Client: My target is the toxin CcdB from Alphaproteobacteria: MARFDVHRDRDGSLLLDVQTDSLPYLAIRLMVPLFAIEVAPHPLIATLNPVFQFAGGEVAMMTQYAGAVPQKVLGPVLGSLAAEACAIGRALDMLITGI

My starting antibody Fv is: VH: EVQLQESGPSLVKPSQTLSLTCSVTGDSKKRSSWSWIRKFPGNKLEYMGYISYSGRKYYHPSLKSRISITRDTSKNQYYLQLNSVTTEDTATYYCARLRRDYWGQGTSVTVSS VL: DIVLTQSPATLSVTPGDSVSLSCRASQSVGMLLHWYQQKSHESPRLLIKYADELVSGIPSRFSGSGSGTDFTLSINSVETEDFGMYFCQQTSEAPTTFGGGTKLEIK

In silico complex, binder last:
Amino acid sequence: MARFDVHRDRDGSLLLDVQTDSLPYLAIRLMVPLFAIEVAPHPLIATLNPVFQFAGGEVAMMTQYAGAVPQKVLGPVLGSLAAEACAIGRALDMLITGI
Amino acid sequence: EVQLQESGPSLVKPSQTLSLTCSVTGDSKKRSSWSWIRKFPGNKLEYMGYISYSGRKYYHPSLKSRISITRDTSKNQYYLQLNSVTTEDTATYYCARLRRDYWGQGTSVTVSS
Amino acid sequence: DIVLTQSPATLSVTPGDSVSLSCRASQSVGMLLHWYQQKSHESPRLLIKYADELVSGIPSRFSGSGSGTDFTLSINSVETEDFGMYFCQQTSEAPTTFGGGTKLEIK
């Protein structure tokens, strides 16, 4: 369980873990849905909703849909978006602080 | 329903440029990304690259110096160019949606003198 | 590049048999391993994504398992339309790569 892990939810949707690794014992993690670009709601807001390559496809980070998810109900980790840490951080900063 | 059809020459001479077209119908949202994949004799598959709905591109590193993937969104057509071909480029060429849920029927290309 | 090794190269069975096809990766790909079927004179068809998620419209006799480096595609009670080539593909690390395939043929 690490920040930037991408989890498969029960319904096949993807959740990006955005919680700091400095808080590993919290029972709840802050998660952001990743939508396949073909079905993402539009328009996308550039800094808020970055698009990433994941698992041979393109996904949009739906930052404004962030939510708390209990660790015990998270599905398996499919992979990681750690290489996109800067864009993910900017999206979260946009949502939370506006900067 | 999304449908893809590859077209282009079936025979290309060594050192020439291979040019193929993927024609797409049925993609009403037009937010898809399109890829090229080839199958060599002996059933070996190679992912060649893609062009995204926004125009971003990815190319397989071994092909990067020779490959170009482009599009004409008004015609809903996607193009593969492969420069300086050799007999080792003989393969069946497929276009596919990036998620690989829809594939064209493939077009066979032979590179021979 | 991540090398995917599929075994056996050829698998001869009678309709009604149950079979398993192997794909082994040269390094961990997590669950980012996908399975395709290609019948004679047809395009590849995606069967399983993310190691074990059956694609909509694919018969339930197909299933996938594994993570990391060892993966299995299982066909429970092979039907005549199932004969053909089966490929695995990893999408964990660029460039995405395919296995060499397993031919499923009638005994």
């Amino acid at each position: 369980m690490a920040r930037f892990d991408v989890h498969r939810d029960r319904d096949g949707s993807l959740l990006l873990d955005v919680q700091t690794d400095s808080l590993p014992y919290l029972a709840i993690r802050l998660m952001v849905p990743l939508f396949a670009i073909e079905v993402a709601p539009h328009p996308l807001i550039a800094t808020l909703n970055p698009v990433f390559q994941f698992a041979g496809g393109e996904v949009a980070m739906m930052t404004q849909y962030a939510g708390a998810v209990p660790q015990k109900v998270l599905g398996p980790v499919l992979g990681s978006l750690a290489a996109e840490a800067c864009a993910i951080g900017r999206a979260l900063d946009m949502l939370i602080t506006g900067i | 329903e999304v449908q893809l059809q590859e077209s282009g020459p079936s025979l290309v001479k060594p050192s020439q440029t291979l040019s193929l077209t993927c024609s797409v119908t049925g993609d009403s949202k037009k937010r898809s990304s399109w890829s090229w994949i080839r199958k060599f004799p002996g059933n070996k598959l190679e992912y060649m690259g893609y062009i995204s709905y926004s125009g971003r591109k990815y190319y397989h590193p071994s092909l990067k110096s020779r490959i170009s993937i482009t599009r004409d969104t008004s015609k809903n057509q996607y193009y593969l160019q492969l420069n300086s071909v050799t007999t080792e480029d003989t393969a069946t060429y497929y276009c596919a949606r990036l998620r690989r849920d829809y594939w064209g029927q493939g077009t066979s290309v032979t590179v021979s003198s | 590049d991540i090398v995917l090794t599929q075994s056996p190269a050829t698998l001869s069975v009678t309709p009604g048999d149950s079979v398993s096809l192997s794909c082994r990766a040269s390094q961990s790909v997590g669950m980012l391993l996908h399975w395709y079927q290609q019948k004679s004179h047809e395009s590849p068809r995606l069967l399983i994504k993310y190691a074990d998620e059956l694609v909509s419209g694919i018969p339930s006799r197909f299933s996938g398992s594994g993570s990391g480096t060892d993966f299995t595609l299982s066909i429970n009670s092979v039907e005549t339309e199932d004969f053909g080539m089966y490929f695995c593909q990893q999408t964990s690390e660029a460039p995405t790569t395919f296995g060499g395939g397993t031919k499923l043929e009638i005994k």

How does it sit?

Consultant: All structures and binding outcomes here are computed by prediction, not measured. Numbering runs sequentially along each chain; residues marked heavy or light are the antibody's, and the rest are the target's.

Heavy L98, heavy R100 and light T91 meet the A55–G57 turn. Heavy R56 and R99 form salt bridges with E58 and E38, while heavy R31, Y50 and Y53 lie against H42, Q53 and I37. Light M31, L32 and Y50 surround L78, and light D52 and E53 pair with R8.

Client: What does heavy R99Y/R100F with light M31R do?

Consultant: Predicted binding is improved, and these swaps carry forward. Heavy Y99 trades the E38 salt bridge for packing on G57, and heavy R31 and S33 pick up E38. Heavy F100 loses arginine's hydrogen bond to G56. Light R31 keeps methionine's contacts with P76 and L78 and adds a backbone hydrogen bond to L78. No single swap can take the credit.

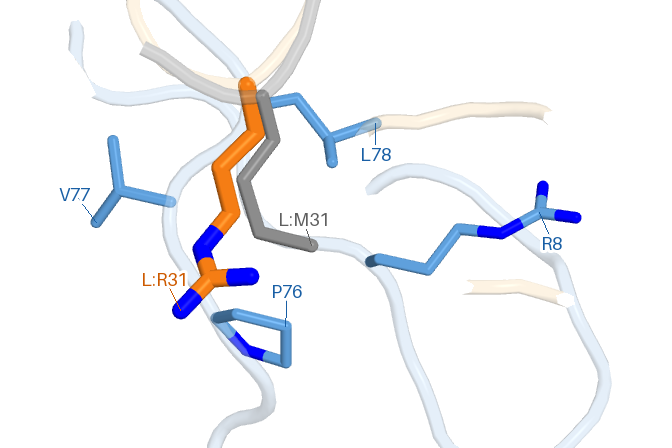
Light M31R near R8, P76 and L78, with the old side chain gray, the new one orange and target residues blue. Only one of the repeated predictions is pictured each time, with dashes for its possible hydrogen bonds; the discussion ignores those that don't recur across predictions.

Client: And heavy R31E with light G30Y/R31G?

Consultant: It ranks far worse than the best design so far, with no reliable placement. Heavy R31 had contacted E38 and hydrogen-bonded to A40 and H42. Glutamate might repel E38, while light G31 lacks a side chain to cover P76 and L78. Light position 30 had only grazed L78.

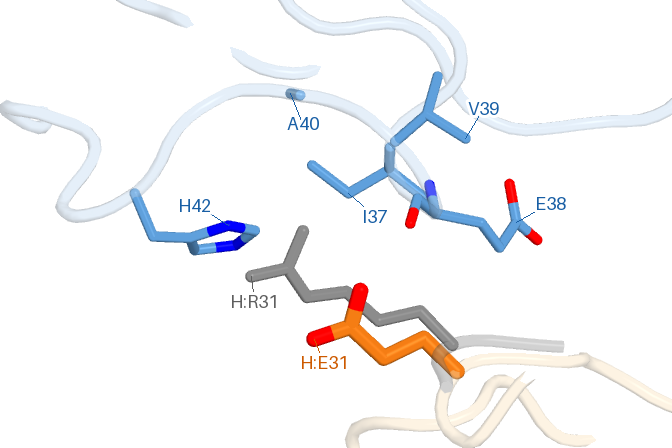
Heavy R31E beside E38, A40 and H42.

Client: What about light P95L?

Consultant: The modelled interaction gets stronger, so the swap stays. Neither residue touches the target consistently, so contacts don't explain it. Replacing a rigid proline may let CDR-L3 settle differently.

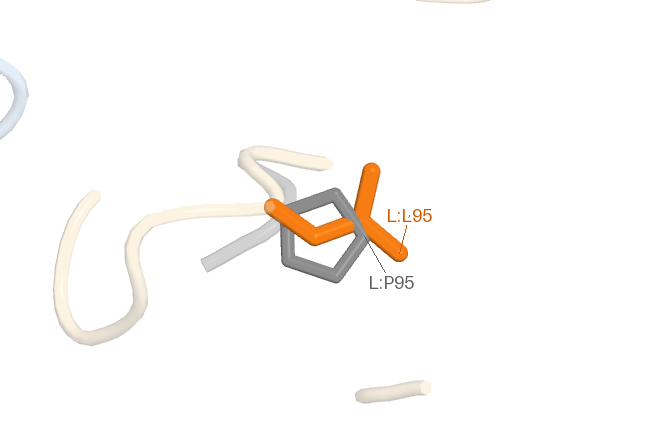
Light P95L, with no target residue close enough to draw.

Client: How does heavy Y53L with light R31L/Y50R fare?

Consultant: Predicted binding is sharply reduced, and the docking is uncertain. Heavy Y53 had touched I37 and hydrogen-bonded to H42, which leucine's side chain cannot do. Light R31 had covered P76 and L78, and light Y50 lay against R8 and L78, where a new arginine could repel R8. Any of these might contribute.

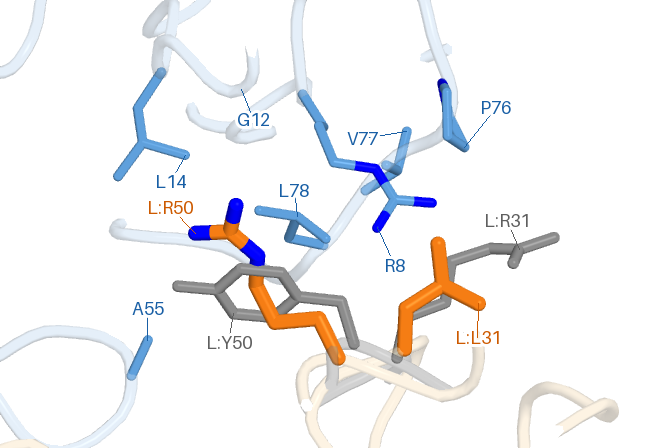
Light R31L/Y50R near R8, P76 and L78.

Client: Suppose the trial is heavy R56K with light L32K/T91H?

Consultant: That ranks far worse, without a dependable pose. Light L32 had nestled against F54, A55 and L78, a nonpolar patch probably ill suited to lysine. Histidine may crowd A55 and G56, where light T91 fitted, and lysine may not reproduce heavy R56's bridge to E58.

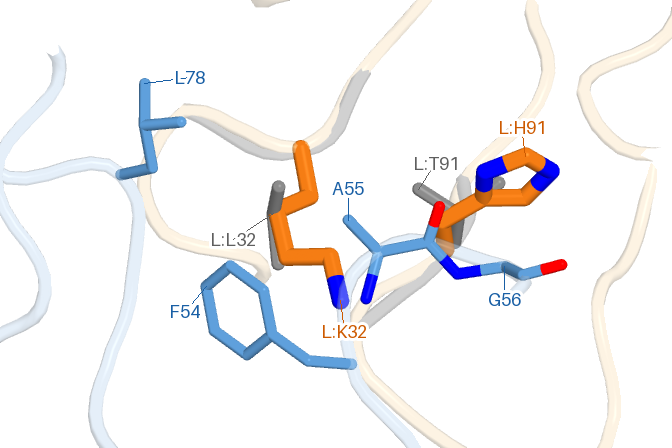
Light L32K/T91H laid onto the earlier pose, near F54, A55, G56 and L78.

Client: What happens with heavy R31Y/R56Y and light R31V?

Consultant: It is predicted to bind much more weakly, and its position is unresolved. The tyrosines remove positive charge beside E38 and E58, and valine has less reach across P76 and L78. These possible costs can't be separated.

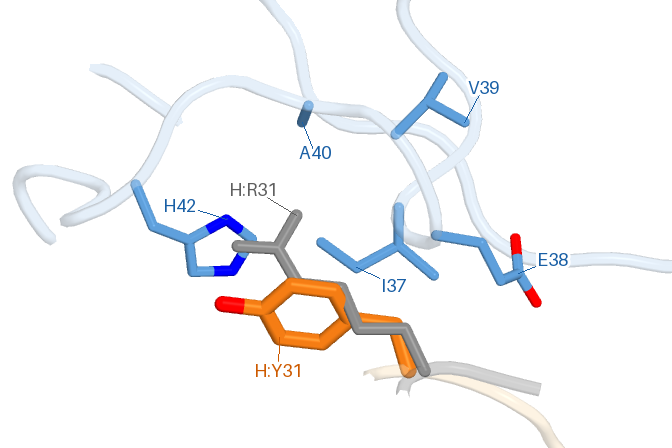
Heavy R31Y laid onto the earlier pose, near E38, A40 and H42.

Client: And light K49W alone?

Consultant: The modelled interaction gets far weaker, and no convincing pose emerges. This framework lysine sits near the like-charged R8, so removing its charge might seem helpful. Tryptophan may simply be too bulky there.

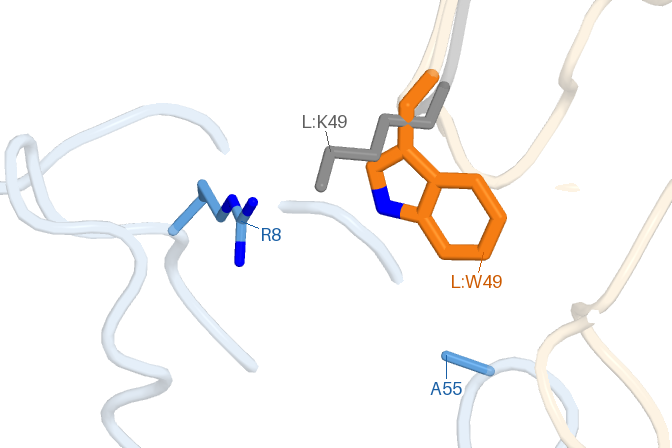
Light K49W laid onto the earlier pose, near R8 and A55.

Client: What does light V29I do?

Consultant: Predicted binding is essentially unchanged, so valine stays. Both residues only brush L78, and the extra carbon finds no new contact.

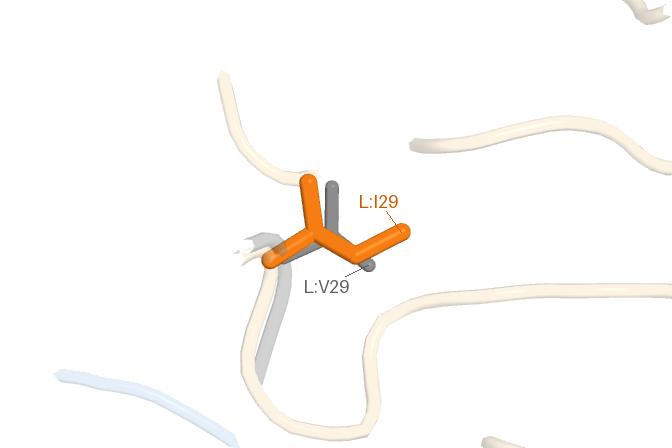
Light V29I, with no target residue near enough to show.

Client: How about light S92V?

Consultant: This ranks worse. Neither residue makes lasting contact with the target, so the interface offers no direct explanation.

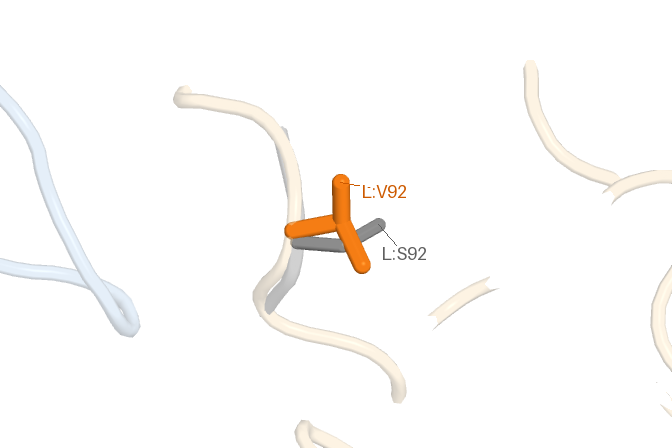
Light S92V, with no target residue in drawing range.

Client: And heavy R31S by itself?

Consultant: Predicted binding is reduced. Serine still touches E38 but loses arginine's hydrogen bonds to H42 and the A40 backbone. Heavy Y53 also loses its bond to H42, though heavy L98 gains contact with G56. Arginine's long reach seems to help hold this loop.

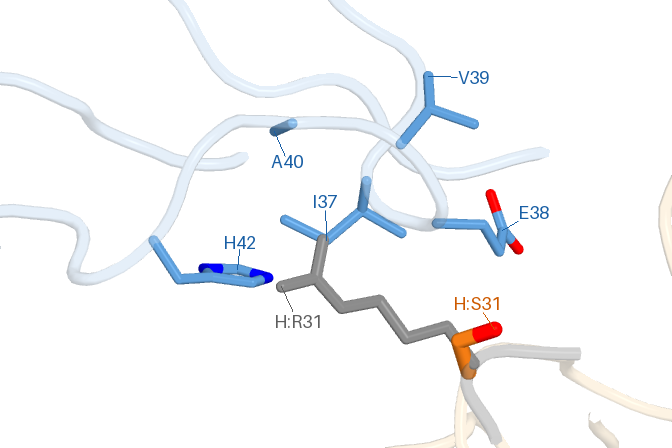
Heavy R31S near E38, A40 and H42.

Client: What comes of heavy L98A?

Consultant: It is predicted to bind more tightly and becomes the best design so far. Leucine had rested on G57, whereas alanine only skims E38, G56 and G57. Neighboring heavy Y99 now gains contact with A55 and a backbone hydrogen bond to G56, suggesting that the smaller residue lets it settle closer. Heavy Y50 regains Q53, while heavy S33 loses its bond to E38.

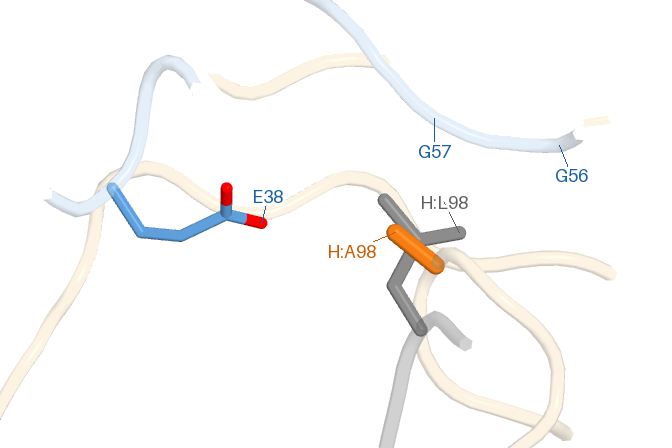
Heavy L98A beside E38, G56 and G57.

Client: What about heavy Y53L with light L32V/T91S?

Consultant: The design ranks far worse. Heavy L53 still reaches I37, but light V32 loses F54 and L78, and light S91 loses G56. Both keep A55, which light Y50 now touches too. The shorter light side chains probably leave gaps, although this trial isolates neither.

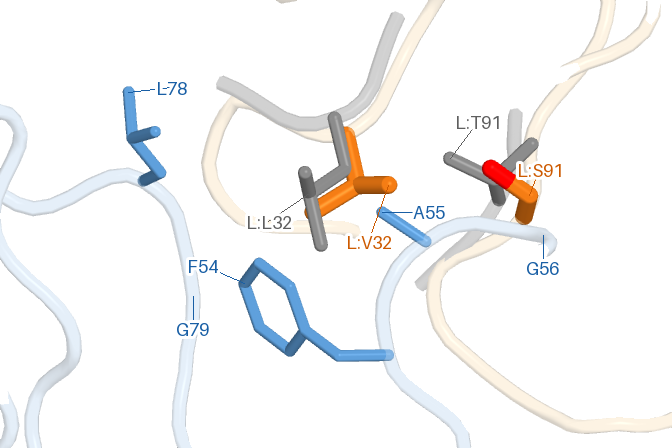
Light L32V/T91S near F54, A55, G56 and L78.

Client: And light T91N?

Consultant: Predicted binding is greatly reduced. Asparagine keeps threonine's contacts with A55 and G56 and adds a hydrogen bond to the A55 backbone, while heavy R31 gains one to the E38 backbone. But heavy Y99 loses its bonds to G56 and E58, perhaps the more valuable ones.

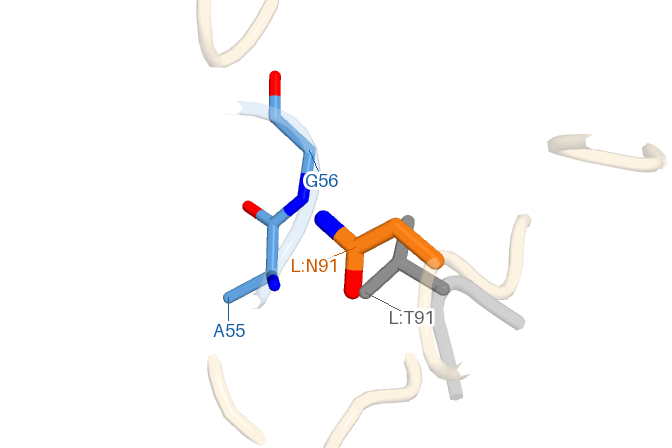
Light T91N beside A55 and G56.

Client: What does heavy Y99S do?

Consultant: The modelled interaction gets much weaker. Tyrosine had covered A55, G56 and G57 and hydrogen-bonded to the backbones of G56 and E58. Serine merely grazes G56, so a hydroxyl without the ring's reach seems insufficient.

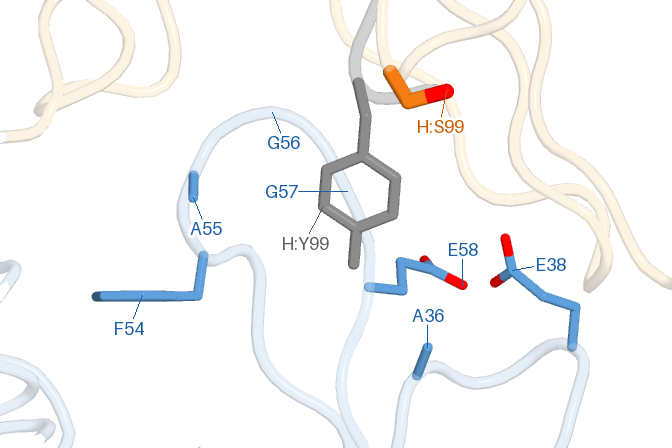
Heavy Y99S near A55, G56, G57 and E58.

Client: How does heavy S52Y fare?

Consultant: It ranks worse. Serine scarcely reached E58, while tyrosine presses against I37, V51 and E58. The added contact doesn't explain the decline, though the ring might crowd E58.

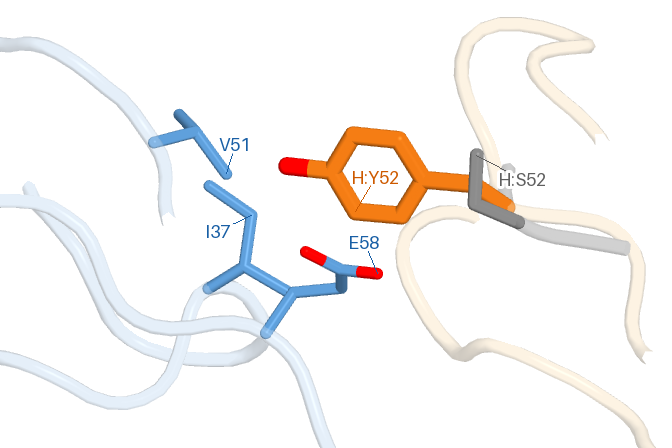
Heavy S52Y near I37, V51 and E58.

Client: And heavy Y99G?

Consultant: It is predicted to bind far more weakly. Like serine, glycine keeps only a faint touch on G56. Even the backbone hydrogen bond goes, suggesting that tyrosine's side chain holds the loop in position to make it.

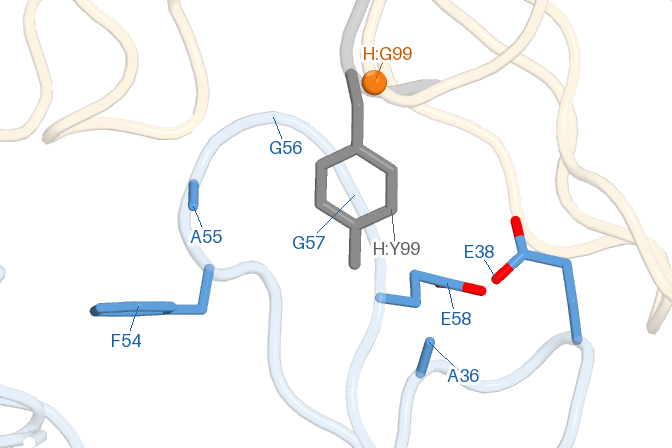
Heavy Y99G near A55, G56, G57 and E58.

Client: Which design comes out best overall?

Consultant: The one with heavy L98A/R99Y/R100F and light M31R/P95L. It ranks far better than the start, with a confidently predicted interface: VH: EVQLQESGPSLVKPSQTLSLTCSVTGDSKKRSSWSWIRKFPGNKLEYMGYISYSGRKYYHPSLKSRISITRDTSKNQYYLQLNSVTTEDTATYYCARAYFDYWGQGTSVTVSS VL: DIVLTQSPATLSVTPGDSVSLSCRASQSVGRLLHWYQQKSHESPRLLIKYADELVSGIPSRFSGSGSGTDFTLSINSVETEDFGMYFCQQTSEALTTFGGGTKLEIK

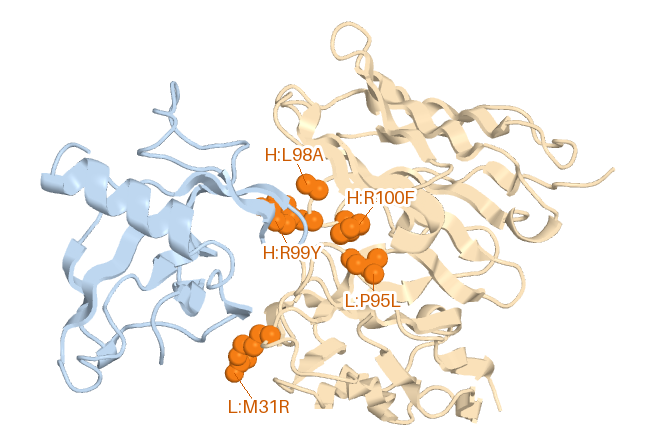
The final complex, with the target pale blue, the binder pale orange and changed side chains as orange spheres.

Client: So what does this target want from a binder?

Consultant: The predictions favor close coverage of the A55–G57 turn, whose glycines leave the backbone accessible: tyrosine at heavy 99, a small alanine at heavy 98 and threonine at light 91. They also favor arginine at heavy 31, reaching H42, and leucine at light 95, away from the contacts.

Other preferences are less certain because they rest on combined swaps: light L32 against F54 and L78, a long side chain at light 31 over P76 and L78, light Y50 beside R8, heavy Y53 on I37 and heavy R56 pairing with E58. Light E53's salt bridge to R8 persists but is untested.

The predictions argue against shrinking heavy 99 or 31, putting bulky rings at light 49 or heavy 52, placing valine at light 92, and adding a hydrogen bond at light 91 at the expense of those made by heavy Y99.